# Mutating a minibinder against a Shewanella thermonuclease family protein

The target was a thermonuclease family protein from Shewanella.

Target sequence: MMSSASTSLLSPIACIWVLQLFSISSQSLAVTQPHVTVSQVVSIYDGDSITVNVDEWPPFLGEKITVRVKGIDTPELRGKCDMEIQQARMAKQFTVSKVRNANIITLSGIERGKYFRVIADVSLDGVDLGDLLLNAGLAIPYNGEKKPDWCK

Starting minibinder: QNFDKIDDEDKEKLLKKVKKMIKRVDKVMKSPNLSEAHREFLEEFKEDAKDLLEDMRKNFNSDEDNWKRYKKIFKKFYRRLKKILKSIKKNQ

Co-folded model of the target and the binder:
Amino acid sequence: MMSSASTSLLSPIACIWVLQLFSISSQSLAVTQPHVTVSQVVSIYDGDSITVNVDEWPPFLGEKITVRVKGIDTPELRGKCDMEIQQARMAKQFTVSKVRNANIITLSGIERGKYFRVIADVSLDGVDLGDLLLNAGLAIPYNGEKKPDWCK
Amino acid sequence: QNFDKIDDEDKEKLLKKVKKMIKRVDKVMKSPNLSEAHREFLEEFKEDAKDLLEDMRKNFNSDEDNWKRYKKIFKKFYRRLKKILKSIKKNQ
Repeated sequence: MMSSASTSLLSPIACIWVLQLFSISSQSLAVTQPHVTVSQVVSIYDGDSITVNVDEWPPFLGEKITVRVKGIDTPELRGKCDMEIQQARMAKQFTVSKVRNANIITLSGIERGKYFRVIADVSLDGVDLGDLLLNAGLAIPYNGEKKPDWCK
Repeated sequence: QNFDKIDDEDKEKLLKKVKKMIKRVDKVMKSPNLSEAHREFLEEFKEDAKDLLEDMRKNFNSDEDNWKRYKKIFKKFYRRLKKILKSIKKNQ
């Protein structure tokens, strides 16, 4: 009966706890995500949101999807003050210019947002649009916390 | 003149439309031989529609611009529902 004593020290609850730690570690490893090529740009709403077609996807997924640029925030066109509105127009015009001059647009790191939005890294001829906006001073880093007050 | 205004009756009508979409999705999801891709989409559609419904109820008295936003969101749901239903019929 001596060998069964060590087995009873490893209760089912303790085993579940150890397995959960392994699952957490595995999920923290980098996951290779596929990328997709944008087939057409339908419209550009503001600096961090564009509407595109992805013809590779079924129409209920890929037709007229709104893409939110991951990890950044631009001012809102319907902002609280004239400064926010002006900065929003500048960010939008910047995104329009960069997107119109791009030959190949790809989406990667794709996540699903609410209301059929896609949250993704947007590449313009191999250059990240989020980085372009940040470097131009037209966006700030953003990961879903409280939105900044652009009217300061 | 007032055709762009959104009164309480218009708000209630939009709420009913969202509820009707949820019921339609529930019925379709009971269909046998629904593909996994269609099932996954409909489940996400339903959860998003429920979130919209809850947000509309919490913000019933919000301003007209907010309710114009809800109307635009509803139109996105309606378009997606039509497309998934068409895709499901082709598979059956």

All structures and binding effects described here were computed, and none was measured.

## Step 1: L52->K and I84->N

In the starting binder, L52 on helix 2 rested against target Y115, and I84 on helix 3 against target F60. Mutating them to lysine and asparagine was predicted to weaken binding greatly. No reliable bound arrangement emerged, probably because polar groups had replaced hydrophobic partners of both aromatic rings. The start remained the working design.

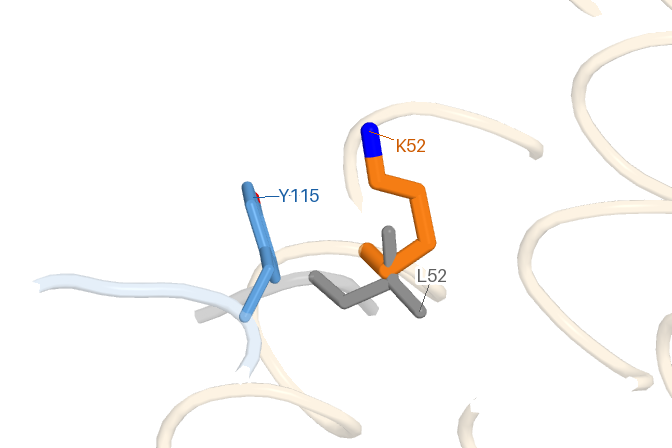
L52->K beside target Y115, with the old side chain gray, the new one orange and target residues blue. Throughout, dashed lines are the polar contacts of just the one model drawn; only those that persist from model to model count as bonds in the text.

## Step 2: D51->E and L52->E

Both mutations fell on binder helix 2, where D51 grazed target K114 and Y115, and L52 lay against that same tyrosine. Predicted binding was reduced, and neither was kept. The binder moved, with E51 forming a salt bridge to target K114 and E52 contacting and hydrogen-bonding to target Y115. These polar bonds may not have repaid the cost of stripping water from a carboxylate where leucine had been.

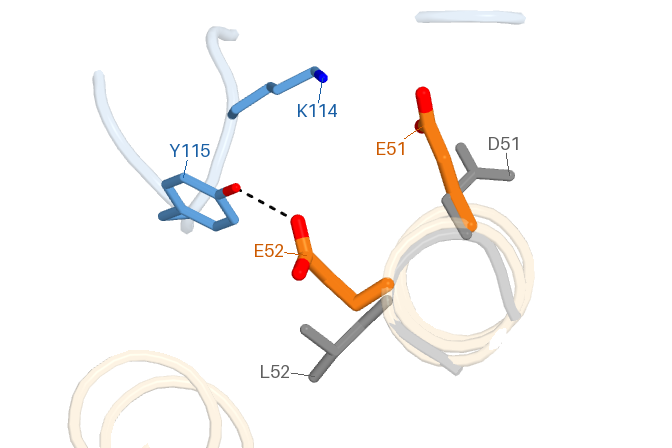
D51->E and L52->E near target K114 and Y115, with the old binder superposed on the new pose.

## Step 3: R80->K and K83->L

On binder helix 3, R80 hydrogen-bonded to the backbone of target P59, F60, E63 and K64 and leaned on target F116. Binder K83 lay over target P59, F60 and E63, forming a salt bridge with the glutamate. The pair was predicted to strengthen binding greatly and entered the working design.

K80 still reached target F116 and the backbone of F60 and E63, while L83 covered the same residues as before without the salt bridge. Binder R79 gained a hydrogen bond to the target E63 backbone and contact with target K64. Leucine plausibly suited the nonpolar proline and phenylalanine better, although the contributions of the two mutations could not be separated.

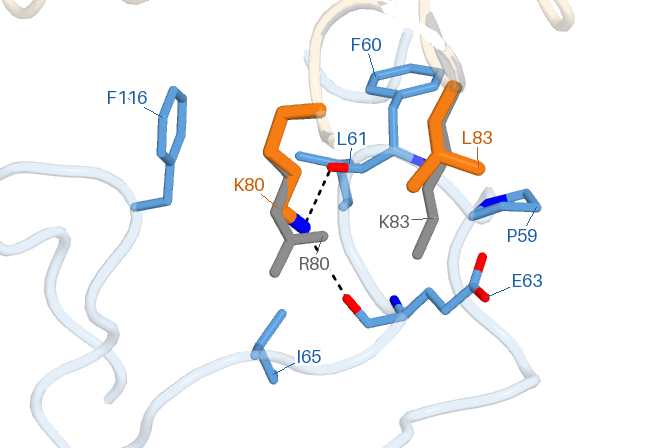
R80->K and K83->L among target P59, F60, E63 and F116, with the old binder superposed on the new pose.

## Step 4: I73->L and K76->W

Binder I73, on helix 3, touched target Y115, while nearby K76 hydrogen-bonded to target T66 and lay along target F116. These mutations were expected to reduce affinity and were dropped. L73 kept its tyrosine contact, but W76 instead met target K64 and bonded to the target Y115 backbone. Binder R79 lost its hold on target E63 and K64, perhaps crowded out by the indole.

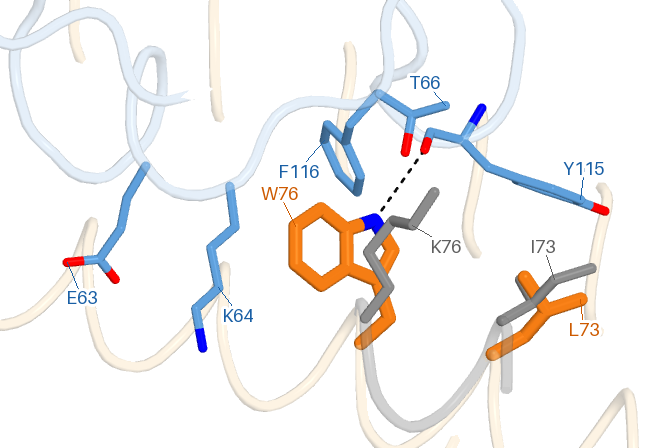
I73->L and K76->W near target K64, T66, Y115 and F116.

## Step 5: E36->K and E40->D

On binder helix 2, E36 only brushed target L21, and E40 rested on target Q20. Predicted binding was essentially unchanged, so the working design stood. Neither new residue held a steady target contact. With even a charge reversal tolerated, this edge of the interface seemed to contribute little.

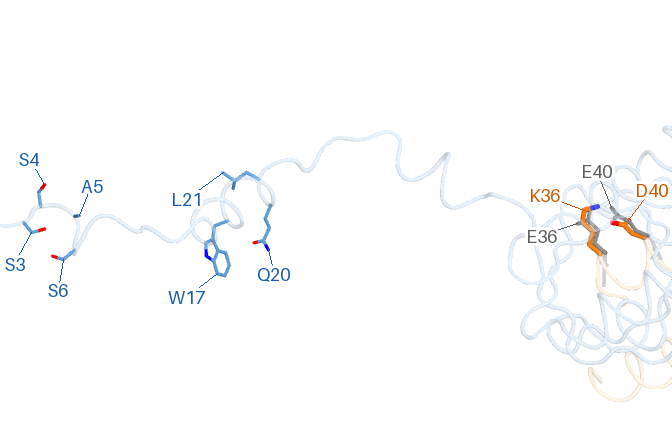
E36->K and E40->D near target Q20 and L21.

## Step 6: K80->R and L83->M

Binder K80 bonded to the backbone of target F60 and E63 and touched target F116, while L83 covered target P59, F60 and E63. Restoring arginine and introducing methionine was predicted to weaken binding, so lysine and leucine stayed. R80 bonded to the backbone of target P59, E63 and K64, but M83 lost target P59, and binder R79 no longer lay against target K64. Close nonpolar fit may have mattered more here than arginine's capacity for hydrogen bonding.

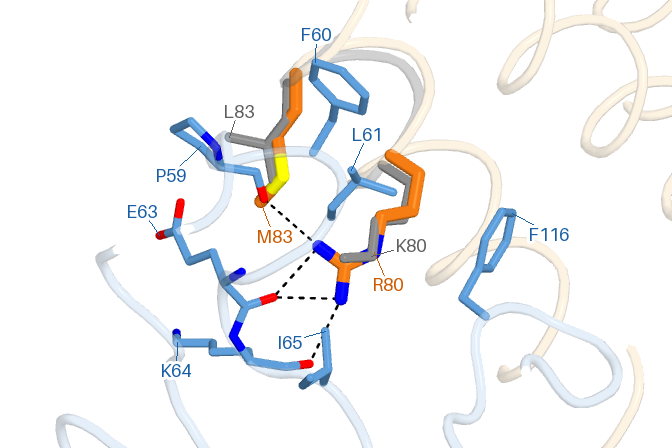
K80->R and L83->M around target P59, F60, E63 and K64.

## Step 7: F41->Y and D51->S

F41, on binder helix 2, nestled among target F60, L61 and F116, and binder D51 lay against target K114. Predicted binding fell, and the pair was discarded. Y41 gained a hydrogen bond to the target F60 backbone but lost target F116, while S51 scarcely reached the target. Contacts from binder E44 to target R112 and binder D48 to target Y115 also disappeared. The hydroxyl may have fitted poorly in this hydrophobic cluster, though the loss of the acid could also have counted.

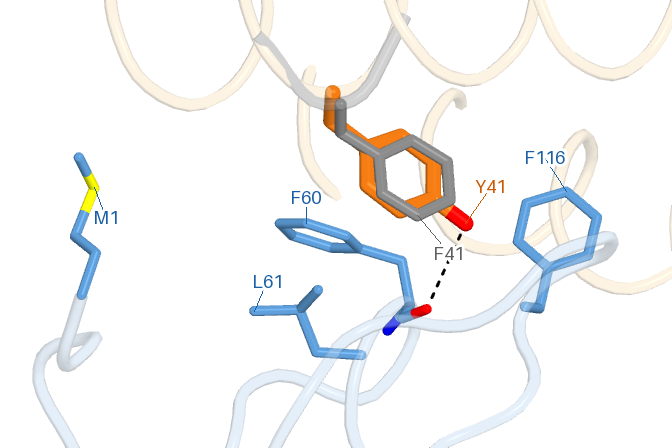
F41->Y among target F60, L61 and F116.

## Step 8: E40->H and E44->Q

Along binder helix 2, E40 touched target Q20, and E44 formed a salt bridge with target R112. The mutations were expected to leave affinity about the same and were not adopted. H40 found no stable partner, while Q44 hydrogen-bonded to target R112. Binder D48 took over the salt bridge, which may have compensated for the missing charge.

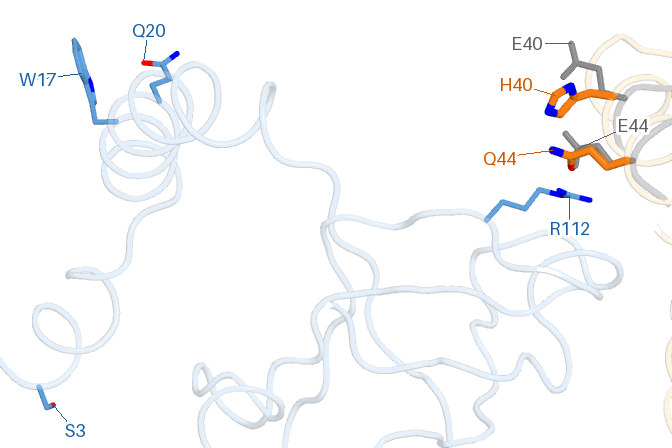
E40->H and E44->Q near target Q20 and R112.

## Step 9: K72->R and F77->Y

On binder helix 3, K72 had no steady target contact, whereas F77 sat against target Y115 and F116. Predicted binding was sharply reduced, and the working design was retained. Y77 kept both aromatic neighbours, but R72 approached the like-charged target R78 and the binder repositioned. Binder D48 slipped off target Y115 as binder D55 engaged target K114 and Y115. Charge repulsion, an awkwardly placed hydroxyl, or both could have been responsible.

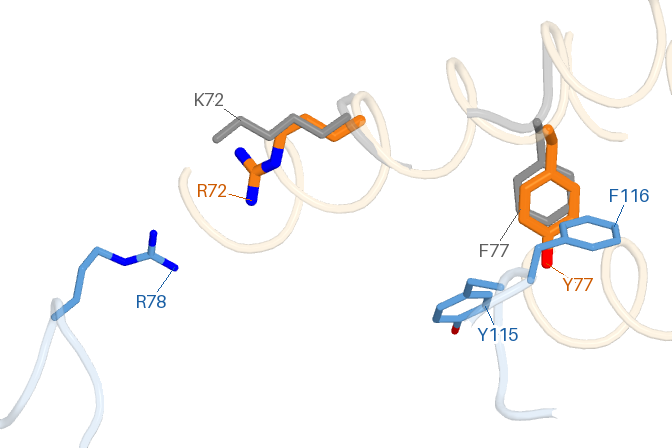
K72->R and F77->Y near target R78, Y115 and F116.

## Step 10: F41->Y and F45->N

These phenylalanines on binder helix 2 both touched target F116, with F41 also reaching target F60 and L61. A large loss of affinity was expected, and both phenylalanines stayed. The contacts survived, Y41 again bonded to the target F60 backbone, and binder D48 paired with target R112, so contacts alone did not explain the result. The drop exceeded that of step 7, which shared F41->Y, suggesting that small, polar asparagine replaced the ring poorly.

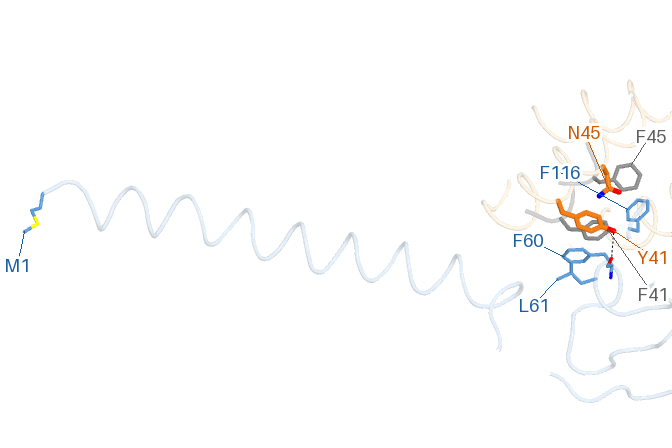
F41->Y and F45->N beside target F60, L61 and F116.

## Step 11: E36->D and F77->E

Binder E36 skimmed target L21, while F77 bridged target Y115 and F116. Placing these acids was predicted to weaken binding severely, and they were left out. D36 had no lasting contact, and E77 kept only target F116. In the altered pose, binder D48 paired with target R112, but binder R79 and L83 lost interactions with target E63. Since position 36 had tolerated lysine, the likelier cause was a charge set against the aromatic surface.

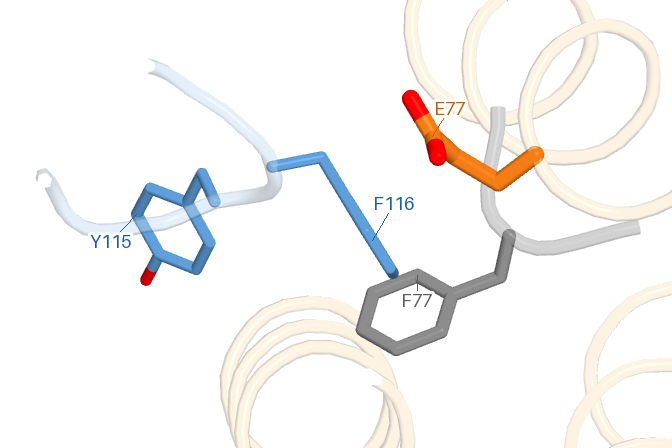
F77->E beside target Y115 and F116.

## Step 12: L52->H and K80->F

Binder L52 leaned on target Y115, and K80 touched target F116 while bonding to the backbone of target F60 and E63. With these mutations, predicted binding dropped steeply, so neither was carried forward. H52 hardly reached the tyrosine, and F80 met target F60 and F116 but could donate no side-chain hydrogen bonds. The binder resettled, its F41 trading target F116 for R112 and its D48 leaving target Y115. Losing either the leucine's fit or the lysine's bonds could have explained this.

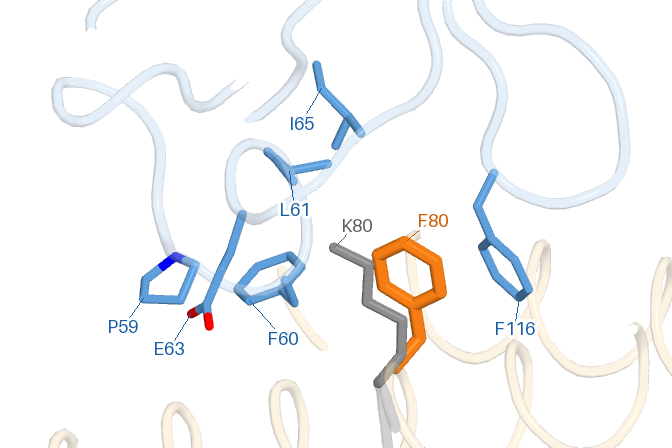
K80->F near target F60, E63 and F116.

## Step 13: A37->L and S87->D

A37, on binder helix 2, made no steady contact, while S87, on helix 3, touched target F60. Together the mutations were expected to enhance affinity, and both joined the working design. L37 now reached target F60, and D87 preserved the serine's contact. Fuller burial of that ring by leucine was a plausible reason, although a contribution from the aspartate could not be excluded.

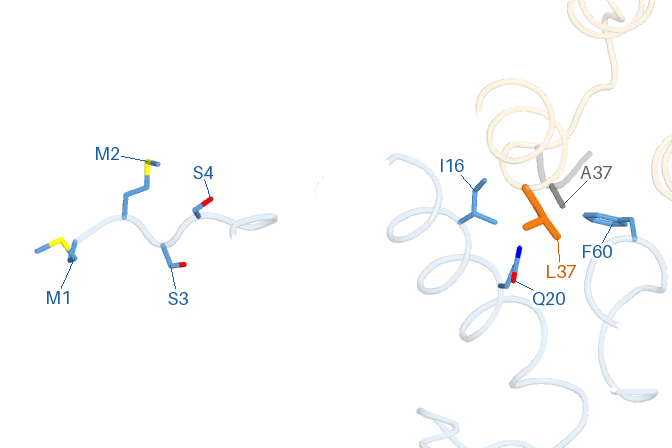
A37->L near target I16, Q20 and F60.

## Step 14: E40->D and D65->N

Binder E40 now lightly touched target I16, and D65, on helix 3, formed a salt bridge with target R78. No appreciable change in binding was predicted, and the working design stayed as it was. D40 lost contact, N65 only grazed the arginine, and binder R79 gave up its bond to the target K64 backbone. The salt bridge appeared dispensable, perhaps because water competed for both charges.

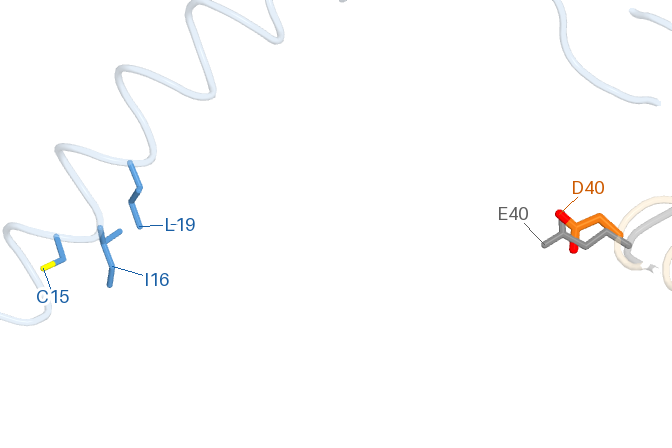
E40->D near target I16.

## Step 15: D48->N and R79->E

D48, on binder helix 2, lay against target Y115 and bonded to its backbone. R79, on helix 3, bonded to the backbone of target E63 and K64 and rested along that lysine. Affinity was expected to decline, and the mutations were set aside.

N48 kept the backbone bond but leaned toward target F116, while E79 made only glancing contact with target K64. As the binder shifted, its D55 engaged target K114 and Y115, and its K76 exchanged target F116 for T66. Glutamate cannot donate hydrogen bonds to backbone carbonyls as arginine does, which probably contributed.

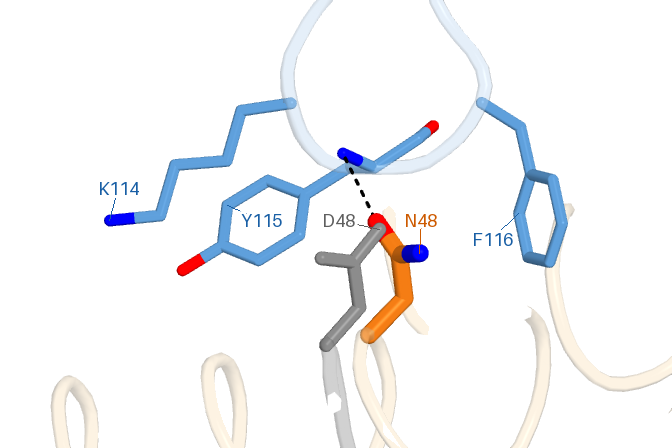
D48->N beside target K114, Y115 and F116.

## Step 16: D51->E and D65->F

Binder D51 and D65 formed salt bridges with target K114 and R78, respectively. Predicted binding held about level, and neither mutation was taken up. E51 preserved its bridge, whereas F65 made no steady contact, again suggesting that position 65 mattered little. The tolerance of E51 also pointed to L52->E as the likelier liability in step 2, albeit in a different background.

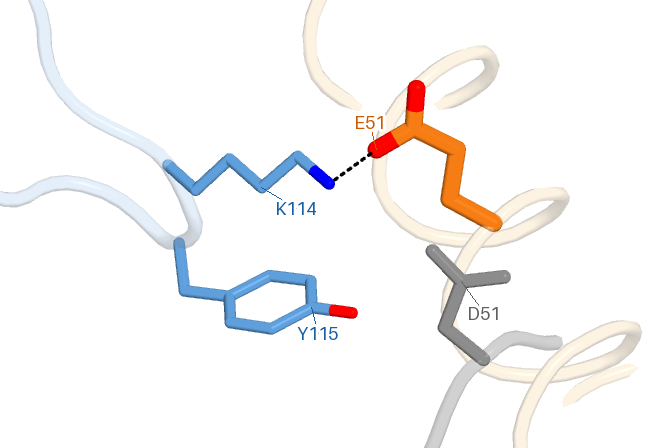
D51->E near target K114 and Y115.

## What the target wants from a binder

The best design came from step 13 and carried A37->L, R80->K, K83->L and S87->D. Its modelled interface was confident, and its predicted binding was greatly improved over the start.

Final sequence: QNFDKIDDEDKEKLLKKVKKMIKRVDKVMKSPNLSELHREFLEEFKEDAKDLLEDMRKNFNSDEDNWKRYKKIFKKFYRKLKLILKDIKKNQ

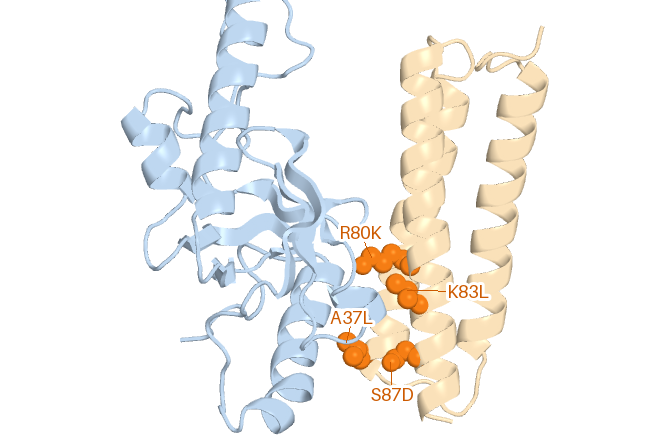
The final complex, with the target pale blue, the binder pale orange and side chains differing from the start as orange spheres.

The predictions favored hydrophobic cover for two aromatic patches. Target F60, with P59 and L61 beside it, was surrounded by binder L37, H38, F41, L83 and I84, with D87 also in contact. Target Y115 and F116 were met by binder F41, F45, L52, I73 and F77. The preferred side chains were phenylalanine at 41, 45 and 77 and leucine at 37, 52 and 83, though all were tested in paired mutations.

Polar residues were favored where they reached target backbone: binder R79 and K80 as donors along F60, E63 and K64, and binder D48 at Y115. Binder positions 36, 40 and 65 tolerated varied chemistry, as did 44 in its change to glutamine, and either acid served at 51.

The predictions argued against polar or charged replacements in the hydrophobic patches, even tyrosine for phenylalanine. They also disfavored designs with bulky rings at binder positions 76 or 80, an acid at 79, or an arginine close to target R78.